# Mutating an antibody Fv against an Algimonas DUF952 protein

Our target is a DUF952 domain-containing protein from Algimonas: MPIDPTPTPSEPAFIYKIFSPADWATFQCDGLTHGSVLDQTDGFIHFSTIGQLQGTLDRHYATAAQIVLAEIDRTALNGSELCWESSRGGALFPHLYGSLPRSALRRHWILRPGSDGRYDVSAIG

Here is our starting Fv, with its heavy chain (HC) and light chain (LC) each numbered sequentially: VH: QVQLVQSGSELKKPGASVRISCKASGYTYKGGRINWVRQAPGQGLEWMGWIGLFRGETTYAQAFTGRFVFSLDTSVNTAYLQINSLEAGDTAVYYCARRGHYDDDPGDYWGQGTLVTVSS VL: QSALTQPPSASGSPGQSVTISCTGTSSDIGGYNYVSWYQQHPGSAPKLIIYEVSKRPSGVPDRFSGSKSGNTASLTVSGLQAEDEADYYCSSYTSSATTVFGGGTKLTVL

A model of the two together, with the target as the first chain:
Amino acid sequence: MPIDPTPTPSEPAFIYKIFSPADWATFQCDGLTHGSVLDQTDGFIHFSTIGQLQGTLDRHYATAAQIVLAEIDRTALNGSELCWESSRGGALFPHLYGSLPRSALRRHWILRPGSDGRYDVSAIG
Amino acid sequence: QVQLVQSGSELKKPGASVRISCKASGYTYKGGRINWVRQAPGQGLEWMGWIGLFRGETTYAQAFTGRFVFSLDTSVNTAYLQINSLEAGDTAVYYCARRGHYDDDPGDYWGQGTLVTVSS
Amino acid sequence: QSALTQPPSASGSPGQSVTISCTGTSSDIGGYNYVSWYQQHPGSAPKLIIYEVSKRPSGVPDRFSGSKSGNTASLTVSGLQAEDEADYYCSSYTSSATTVFGGGTKLTVL
Repeated sequence: MPIDPTPTPSEPAFIYKIFSPADWATFQCDGLTHGSVLDQTDGFIHFSTIGQLQGTLDRHYATAAQIVLAEIDRTALNGSELCWESSRGGALFPHLYGSLPRSALRRHWILRPGSDGRYDVSAIG
Repeated sequence: QVQLVQSGSELKKPGASVRISCKASGYTYKGGRINWVRQAPGQGLEWMGWIGLFRGETTYAQAFTGRFVFSLDTSVNTAYLQINSLEAGDTAVYYCARRGHYDDDPGDYWGQGTLVTVSS
Repeated sequence: QSALTQPPSASGSPGQSVTISCTGTSSDIGGYNYVSWYQQHPGSAPKLIIYEVSKRPSGVPDRFSGSKSGNTASLTVSGLQAEDEADYYCSSYTSSATTVFGGGTKLTVL
């Protein structure tokens, strides 16, 4: 299925996946992932750019005690499966219509919320 | 703004076929899934299954694994539900629906519904 | 596959609170934090009011709240208003990678 006609290709080299500890363990064990339950329900793996990451954490991970943040080399993914799609807010988010191989993983961080309950990702990127 | 616009109501005789269209307005279909949901008069919602927009893969609820066919035409940004060998019990409103993006403010997009009436 | 079980009706007076239950199994509600609630007024398509058990889309008043315990999800509507009179459906992701709906609850505002 062809790509939505989205704005042009100043796409970042790195995109970010937030894992639960359990999903991270499975990803490491299997060498690939088809995404979380949410991802599988939506039909694609959700990613964030570095600029979107804090917002995603605040909106959807406010109650999570721990996450694993994975930095993914976008160029190691199958480009025909990676689509930049509009949210209801109008921002473009990277969505992978395929599996995420461990070989695309560049770095990861194990993160816990700070004393204010927020994850601090200002040092990432 | 994303909207799903469905084809108009249909009046059919038993044994005929009908094809309901579901076209995205405001952007081109590119990914995710279109769900089909049936609601018989005075009854609740019944999930019929989905078609994946990226590869055209389908999943049908068990009750809908025979006469009901989902298809996709990306060149006209439209998903289809075809119902073959119509029976009186197929009289219902048929909705297409897709999930909004989880990324920042998820919600669902629903078509307005297509009434199919099957009577002799 | 059995549908999720909801009471067929519920009622309350303006300003009161009403809770609608939605009971499934460990293979759906109990196993996943992916429960949704939909409001449907007559003649209209359903509208999502709760996703992921307890989250509200933009524009949904905070008097709508969701929760779950074990295999039962709950929708609570507080501060009832006349416009809340509608049918309410729960739904859940299943271990078969499908979706199931509850039978629906007709909420009457007295």

Every structure and outcome we discuss is a computer model's prediction about the interface, and none is a laboratory measurement.

## Step 1: HC Gly107→Leu

We begin in CDR-H3 with HC Gly107→Leu, and predicted binding is reduced. The glycine only grazes target Arg88, and with leucine there the antibody has no reliable placement. Perhaps the loop needs glycine's small size or backbone freedom, but so faint a contact cannot tell us. The starting design remains our parent sequence, the best so far and the one we mutate next.

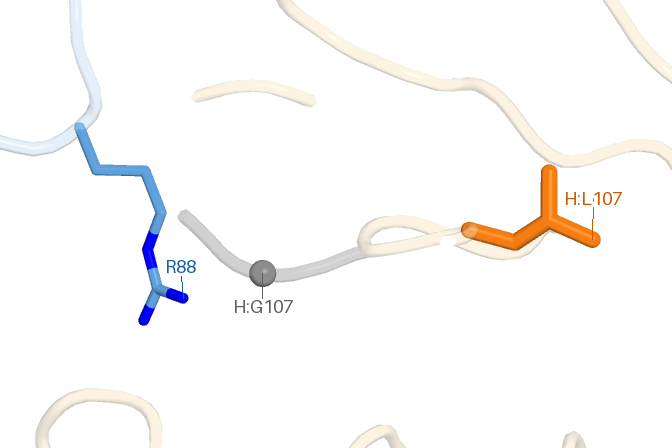
HC Gly107→Leu is overlaid on the parent's pose near target Arg88, with the old residue gray, the new one orange and the target blue. These views use one predicted model apiece and draw its polar contacts as dashes; a bond that most other predictions lack is treated as absent in the text.

## Step 2: HC Tyr29→Trp and HC Asp103→Ser

Together, HC Tyr29→Trp and HC Asp103→Ser are predicted to destabilize the complex. HC Tyr29, in CDR-H1, has no consistent partner. HC Asp103, in CDR-H3, hydrogen-bonds to target His46 and His95 and rests against Phe93. The mutant's pose is uncertain. A short, neutral serine may struggle to bridge two histidines, although we cannot rule out the tryptophan as the cause.

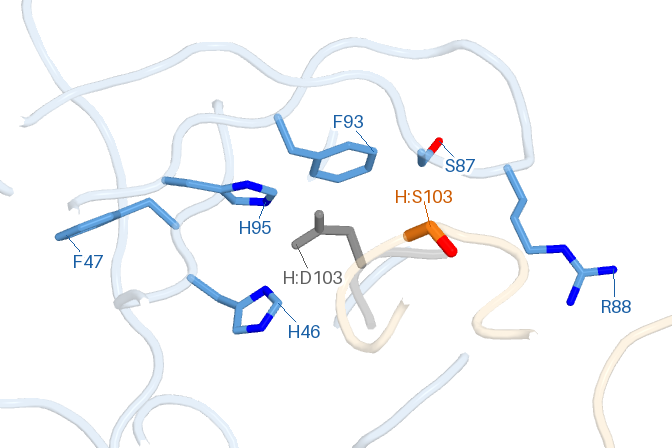
HC Asp103→Ser is overlaid on the parent's pose beside target His46, Phe93 and His95.

## Step 3: HC Tyr102→Pro

With HC Tyr102→Pro, predicted binding is reduced. This CDR-H3 tyrosine lies against target Leu38, His46 and His60, and hydrogen-bonds to His60 through both side chain and backbone. The proline variant cannot be placed confidently. Proline removes the broad aromatic surface and constrains the backbone, and either change could matter.

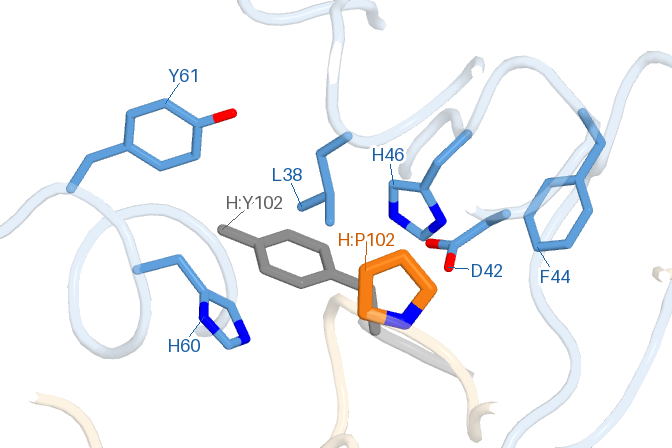
HC Tyr102→Pro appears with target Leu38, His46 and His60.

## Step 4: HC Phe54→Gly

Over in CDR-H2, HC Phe54→Gly is predicted to destabilize the complex. The phenylalanine presses against target Glu81 and Tyr97, and without it no convincing pose emerges. Glycine has no side chain to cover that patch, so lost packing is the likely explanation.

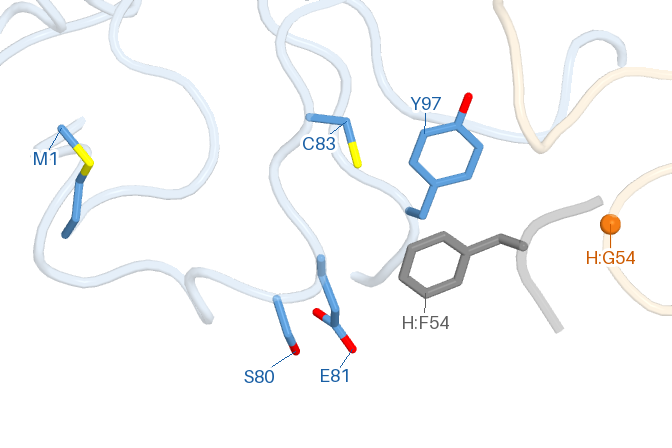
HC Phe54→Gly is shown near target Glu81, Cys83 and Tyr97.

## Step 5: HC Arg33→His

Now we make HC Arg33→His in CDR-H1, and predicted binding is improved. Arginine hydrogen-bonds to the target backbone at Gln40 and Thr41. Histidine keeps the Thr41 bond and settles against Gly43, suggesting that a compact, hydrogen-bonding ring suits this stretch of backbone.

The pose also moves, so the benefit may not be purely local. HC His101 trades its contacts with target Ser86, Ser87 and His95 for packing against Asp42 and His46, while the HC Tyr102 backbone gains a hydrogen bond to target Arg88. We carry HC His33 forward.

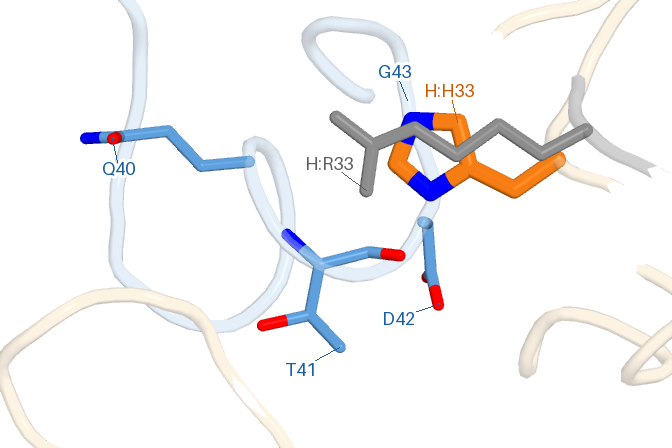
HC Arg33→His sits alongside target Gln40, Thr41, Asp42 and Gly43.

## Step 6: HC His33→Tyr and HC Phe54→Tyr

Pairing HC His33→Tyr with HC Phe54→Tyr sharply reduces predicted binding. In the parent sequence, HC His33 meets target Thr41 and Gly43, and HC Phe54 now lies against target Cys83 and Tyr97. The double mutant has no dependable pose. Both side chains grow, so crowding at either site is plausible, and we keep neither mutation.

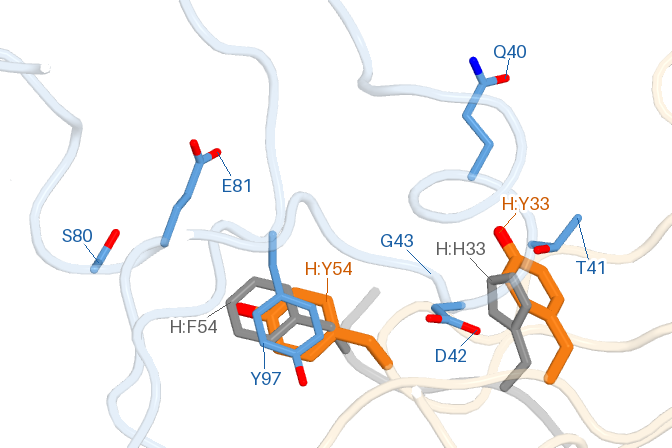
HC His33→Tyr and HC Phe54→Tyr are drawn with target Thr41, Gly43, Glu81 and Tyr97.

## Step 7: HC Tyr102→Trp

HC Tyr102→Trp leaves predicted binding essentially unchanged. Like tyrosine, tryptophan covers target Leu38, His46 and His60. It hydrogen-bonds to His60, but gives up the packing against target Thr56 and the bonds from its own backbone to His60 and Arg88.

Elsewhere, gains and losses seem to cancel. For example, HC Arg99 gains a salt bridge to target Asp42, while HC Gly32 loses its bond to target Tyr97. Compared with proline, this suggests that a large aromatic side chain is what counts here. The parent sequence keeps tyrosine.

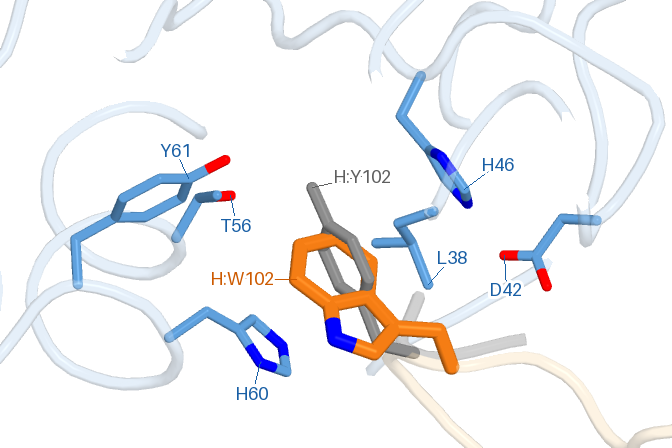
HC Tyr102→Trp is seen among target Leu38, His46, Thr56 and His60.

## Step 8: HC Asp104→Leu and LC Tyr34→Asp

The combination of HC Asp104→Leu and LC Tyr34→Asp is predicted to destabilize the complex severely. Beforehand, the HC Asp104 backbone in CDR-H3 hydrogen-bonds to target Ser87, and LC Tyr34 in CDR-L1 leans on target Leu38. Afterward, the pose is unresolved. A carboxylate is generally a poor partner for leucine, but this step cannot separate the two mutations.

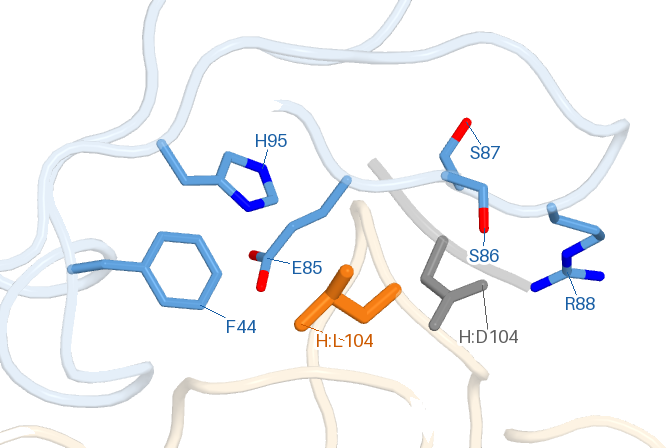
HC Asp104→Leu appears near target Phe44, Ser87 and Arg88.

## Step 9: HC Arg99→Ile and HC Asp104→Ile

The combination of HC Arg99→Ile and HC Asp104→Ile, both in CDR-H3, is predicted to stabilize the complex. HC Arg99 has no persistent contact in the parent sequence, and HC Asp104 bonds to target Ser87 only through its backbone. The isoleucines merely brush target Asp42 and Arg88, respectively. Meanwhile, HC Tyr29 gains packing against target Phe44 and His95, HC Gly32 loses its bond to target Tyr97, and HC His101 lets go of target Asp42 and Phe44.

These contacts do not clearly explain the gain, and we cannot credit either mutation alone. Both enter the parent sequence.

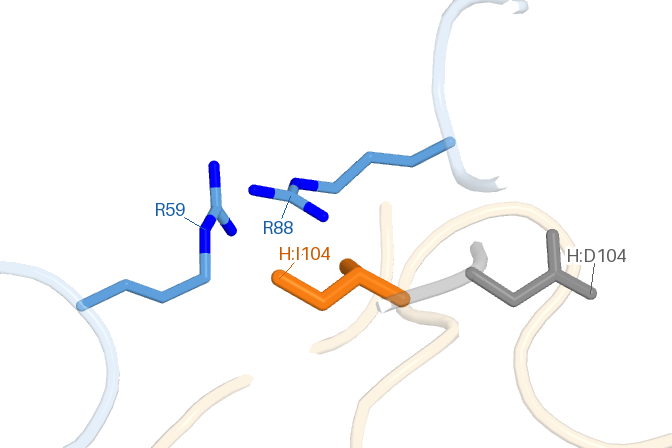
HC Asp104→Ile is shown near target Arg59 and Arg88, with the earlier binder overlaid on the variant's pose.

## Step 10: LC Tyr93→Arg

When we make LC Tyr93→Arg in CDR-L3, predicted binding is greatly reduced. The tyrosine rests on target Leu38 and Thr41 and hydrogen-bonds to Asp42. You might expect arginine to pair with that aspartate, yet no trustworthy pose appears. The site probably favors a flat ring with a polar tip over a flexible, charged chain.

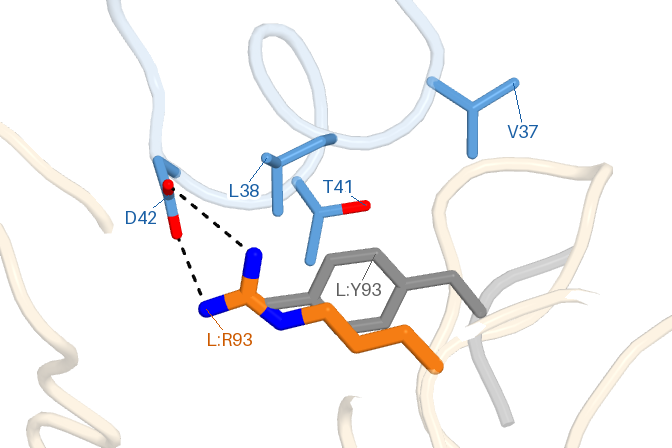
LC Tyr93→Arg is drawn beside target Val37, Leu38, Thr41 and Asp42.

## Step 11: HC Ile104→Met

Back in CDR-H3, HC Ile104→Met improves predicted binding. Where isoleucine only skims target Arg88, methionine nestles against target Asp42, Phe44 and His46. Its longer, unbranched chain plausibly reaches a surface that isoleucine cannot, and its sulfur is a good partner for aromatic rings. Methionine joins the parent sequence.

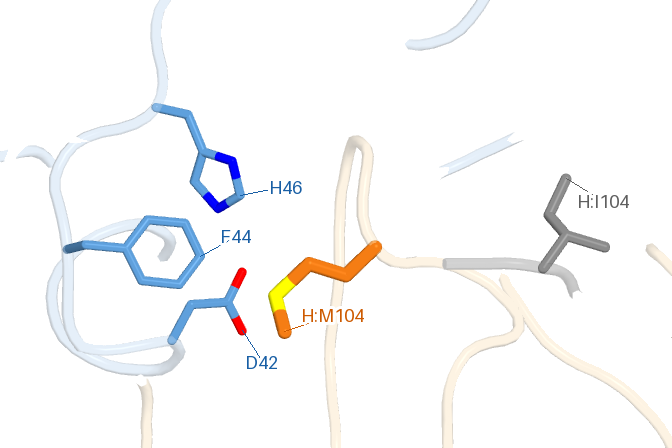
HC Ile104→Met is shown with target Asp42, Phe44 and His46, with the earlier binder overlaid on the variant's pose.

## Step 12: HC Gly31→Pro and LC Thr94→Asp

With HC Gly31→Pro in CDR-H1 and LC Thr94→Asp in CDR-L3, predicted binding is strongly reduced. The local contacts do not tell us why: proline keeps the backbone hydrogen bond to target Tyr97, and aspartate, like threonine, hardly reaches target Val37.

The antibody does change position, however. HC His33 gains a bond to the target's Asp42 backbone but leaves Gly43, and HC Tyr102 loses its packing against target Thr56 and Tyr61. The cost may therefore be indirect, and could come from either mutation.

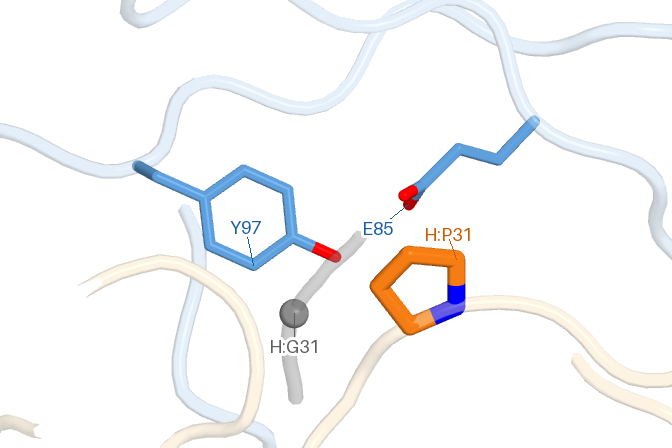
HC Gly31→Pro appears with target Glu85 and Tyr97.

## Step 13: HC Lys30→Thr and HC Gly31→Asp

Two neighboring CDR-H1 mutations, HC Lys30→Thr and HC Gly31→Asp, are predicted to destabilize the complex substantially. The lysine lies against target Cys83, and the glycine backbone bonds to target Tyr97. The variant finds no clear pose. Making the loop more negative near target Glu85 could be unfavorable. Alternatively, since this step and the previous one both remove HC Gly31, the loop may need glycine's flexibility.

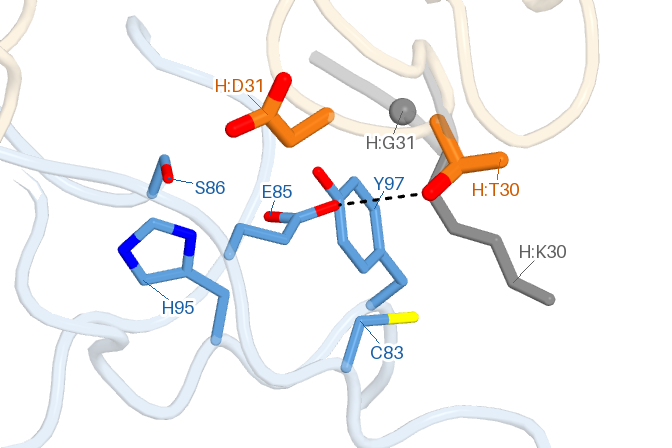
HC Lys30→Thr and HC Gly31→Asp are shown near target Cys83, Glu85 and Tyr97.

## Step 14: HC His33→Asn and HC Asp103→Thr

We try HC His33→Asn with HC Asp103→Thr, and predicted binding is greatly reduced. HC His33 bonds to the target's Thr41 backbone and packs along Thr41, Asp42 and Gly43, which asparagine only grazes. HC Asp103 hydrogen-bonds to target His46, Ser87 and His95, rests against Ser87 and Phe93, and pairs backbone to backbone with Arg88. Threonine just brushes target Ser86 and Ser87.

HC Tyr102 also loses its packing against target Leu38, His46 and Thr56. Polarity alone seems insufficient at one or both mutated positions.

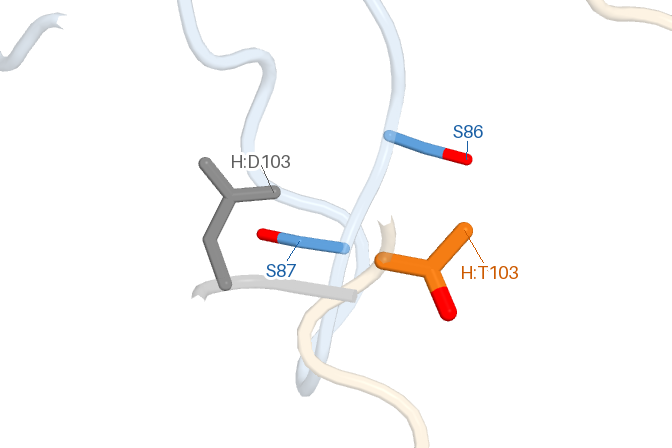
HC Asp103→Thr is shown by target Ser86 and Ser87, with the earlier binder overlaid on the variant's pose.

## Step 15: HC His33→Phe and HC Asp103→Glu

At the same positions, HC His33→Phe and HC Asp103→Glu are predicted to destabilize the complex severely. There is no reliable pose to inspect, so we reason from chemistry. Phenylalanine keeps a ring, but that ring cannot hydrogen-bond to target Thr41. Glutamate keeps the charge, but may be too long to fit among target His46, Ser87 and His95. Either could be responsible, and the parent sequence stands.

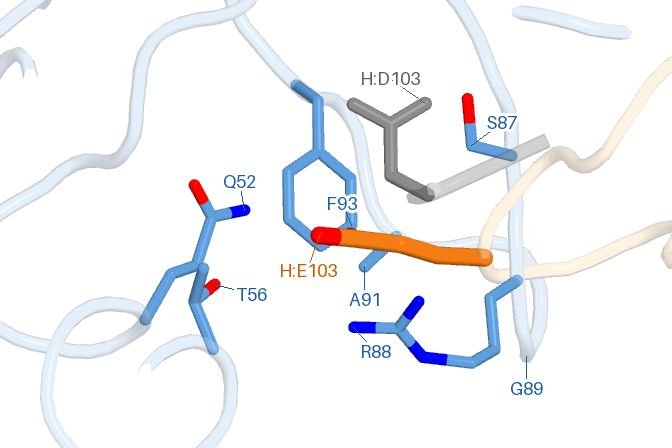
HC Asp103→Glu is overlaid on the parent's pose near target Ser87, Arg88 and Phe93.

## The resulting design: HC Arg33→His, HC Arg99→Ile and HC Asp104→Met

Our best design overall is the one from step 11: VH: QVQLVQSGSELKKPGASVRISCKASGYTYKGGHINWVRQAPGQGLEWMGWIGLFRGETTYAQAFTGRFVFSLDTSVNTAYLQINSLEAGDTAVYYCARIGHYDMDPGDYWGQGTLVTVSS VL: QSALTQPPSASGSPGQSVTISCTGTSSDIGGYNYVSWYQQHPGSAPKLIIYEVSKRPSGVPDRFSGSKSGNTASLTVSGLQAEDEADYYCSSYTSSATTVFGGGTKLTVL

Its predicted binding is greatly improved over the start, and the modelled interface is moderately confident.

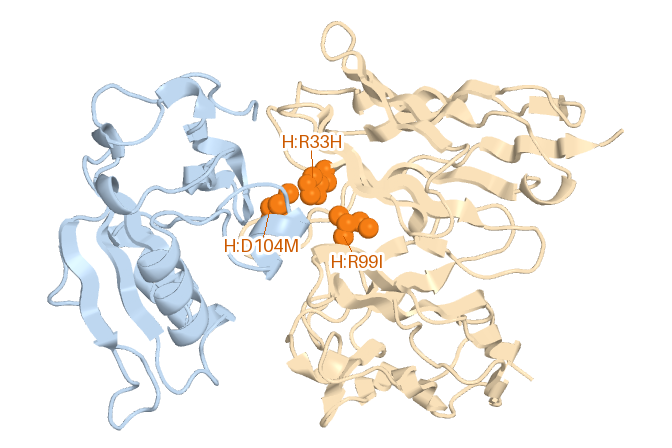
The whole final complex has the target in pale blue, the binder in pale orange and the side chains changed from the start as orange spheres.

## What this target wants from a binder

The predictions favor a CDR-H3 with three kinds of side chain in a row. HC 102 takes a large aromatic, tyrosine or tryptophan, against target Leu38, His46 and His60. HC Asp103 offers a short carboxylate to target His46, Ser87 and His95, although its replacements are tested only in pairs. At HC 104, flexible methionine outperforms isoleucine and reaches target Asp42, Phe44 and His46. HC Ile99 accompanies them, with its own contribution unknown.

Around that center, the predictions favor histidine at HC 33 for the target backbone from Thr41 to Gly43, phenylalanine at HC 54 against target Tyr97, and tyrosine at LC 93 over target Leu38 and Thr41. The modelled interface also retains a salt bridge from HC Arg55 to target Glu81, and LC Tyr32 and Tyr34 against target Val37 and Leu38.

They disfavor stripping the ring from HC 54, HC 102 or LC 93, and putting leucine at HC 107. More tentatively, because the evidence comes from paired mutations, they favor keeping HC Gly31 and LC Tyr34, and avoiding even similar-looking substitutes for HC His33 and HC Asp103.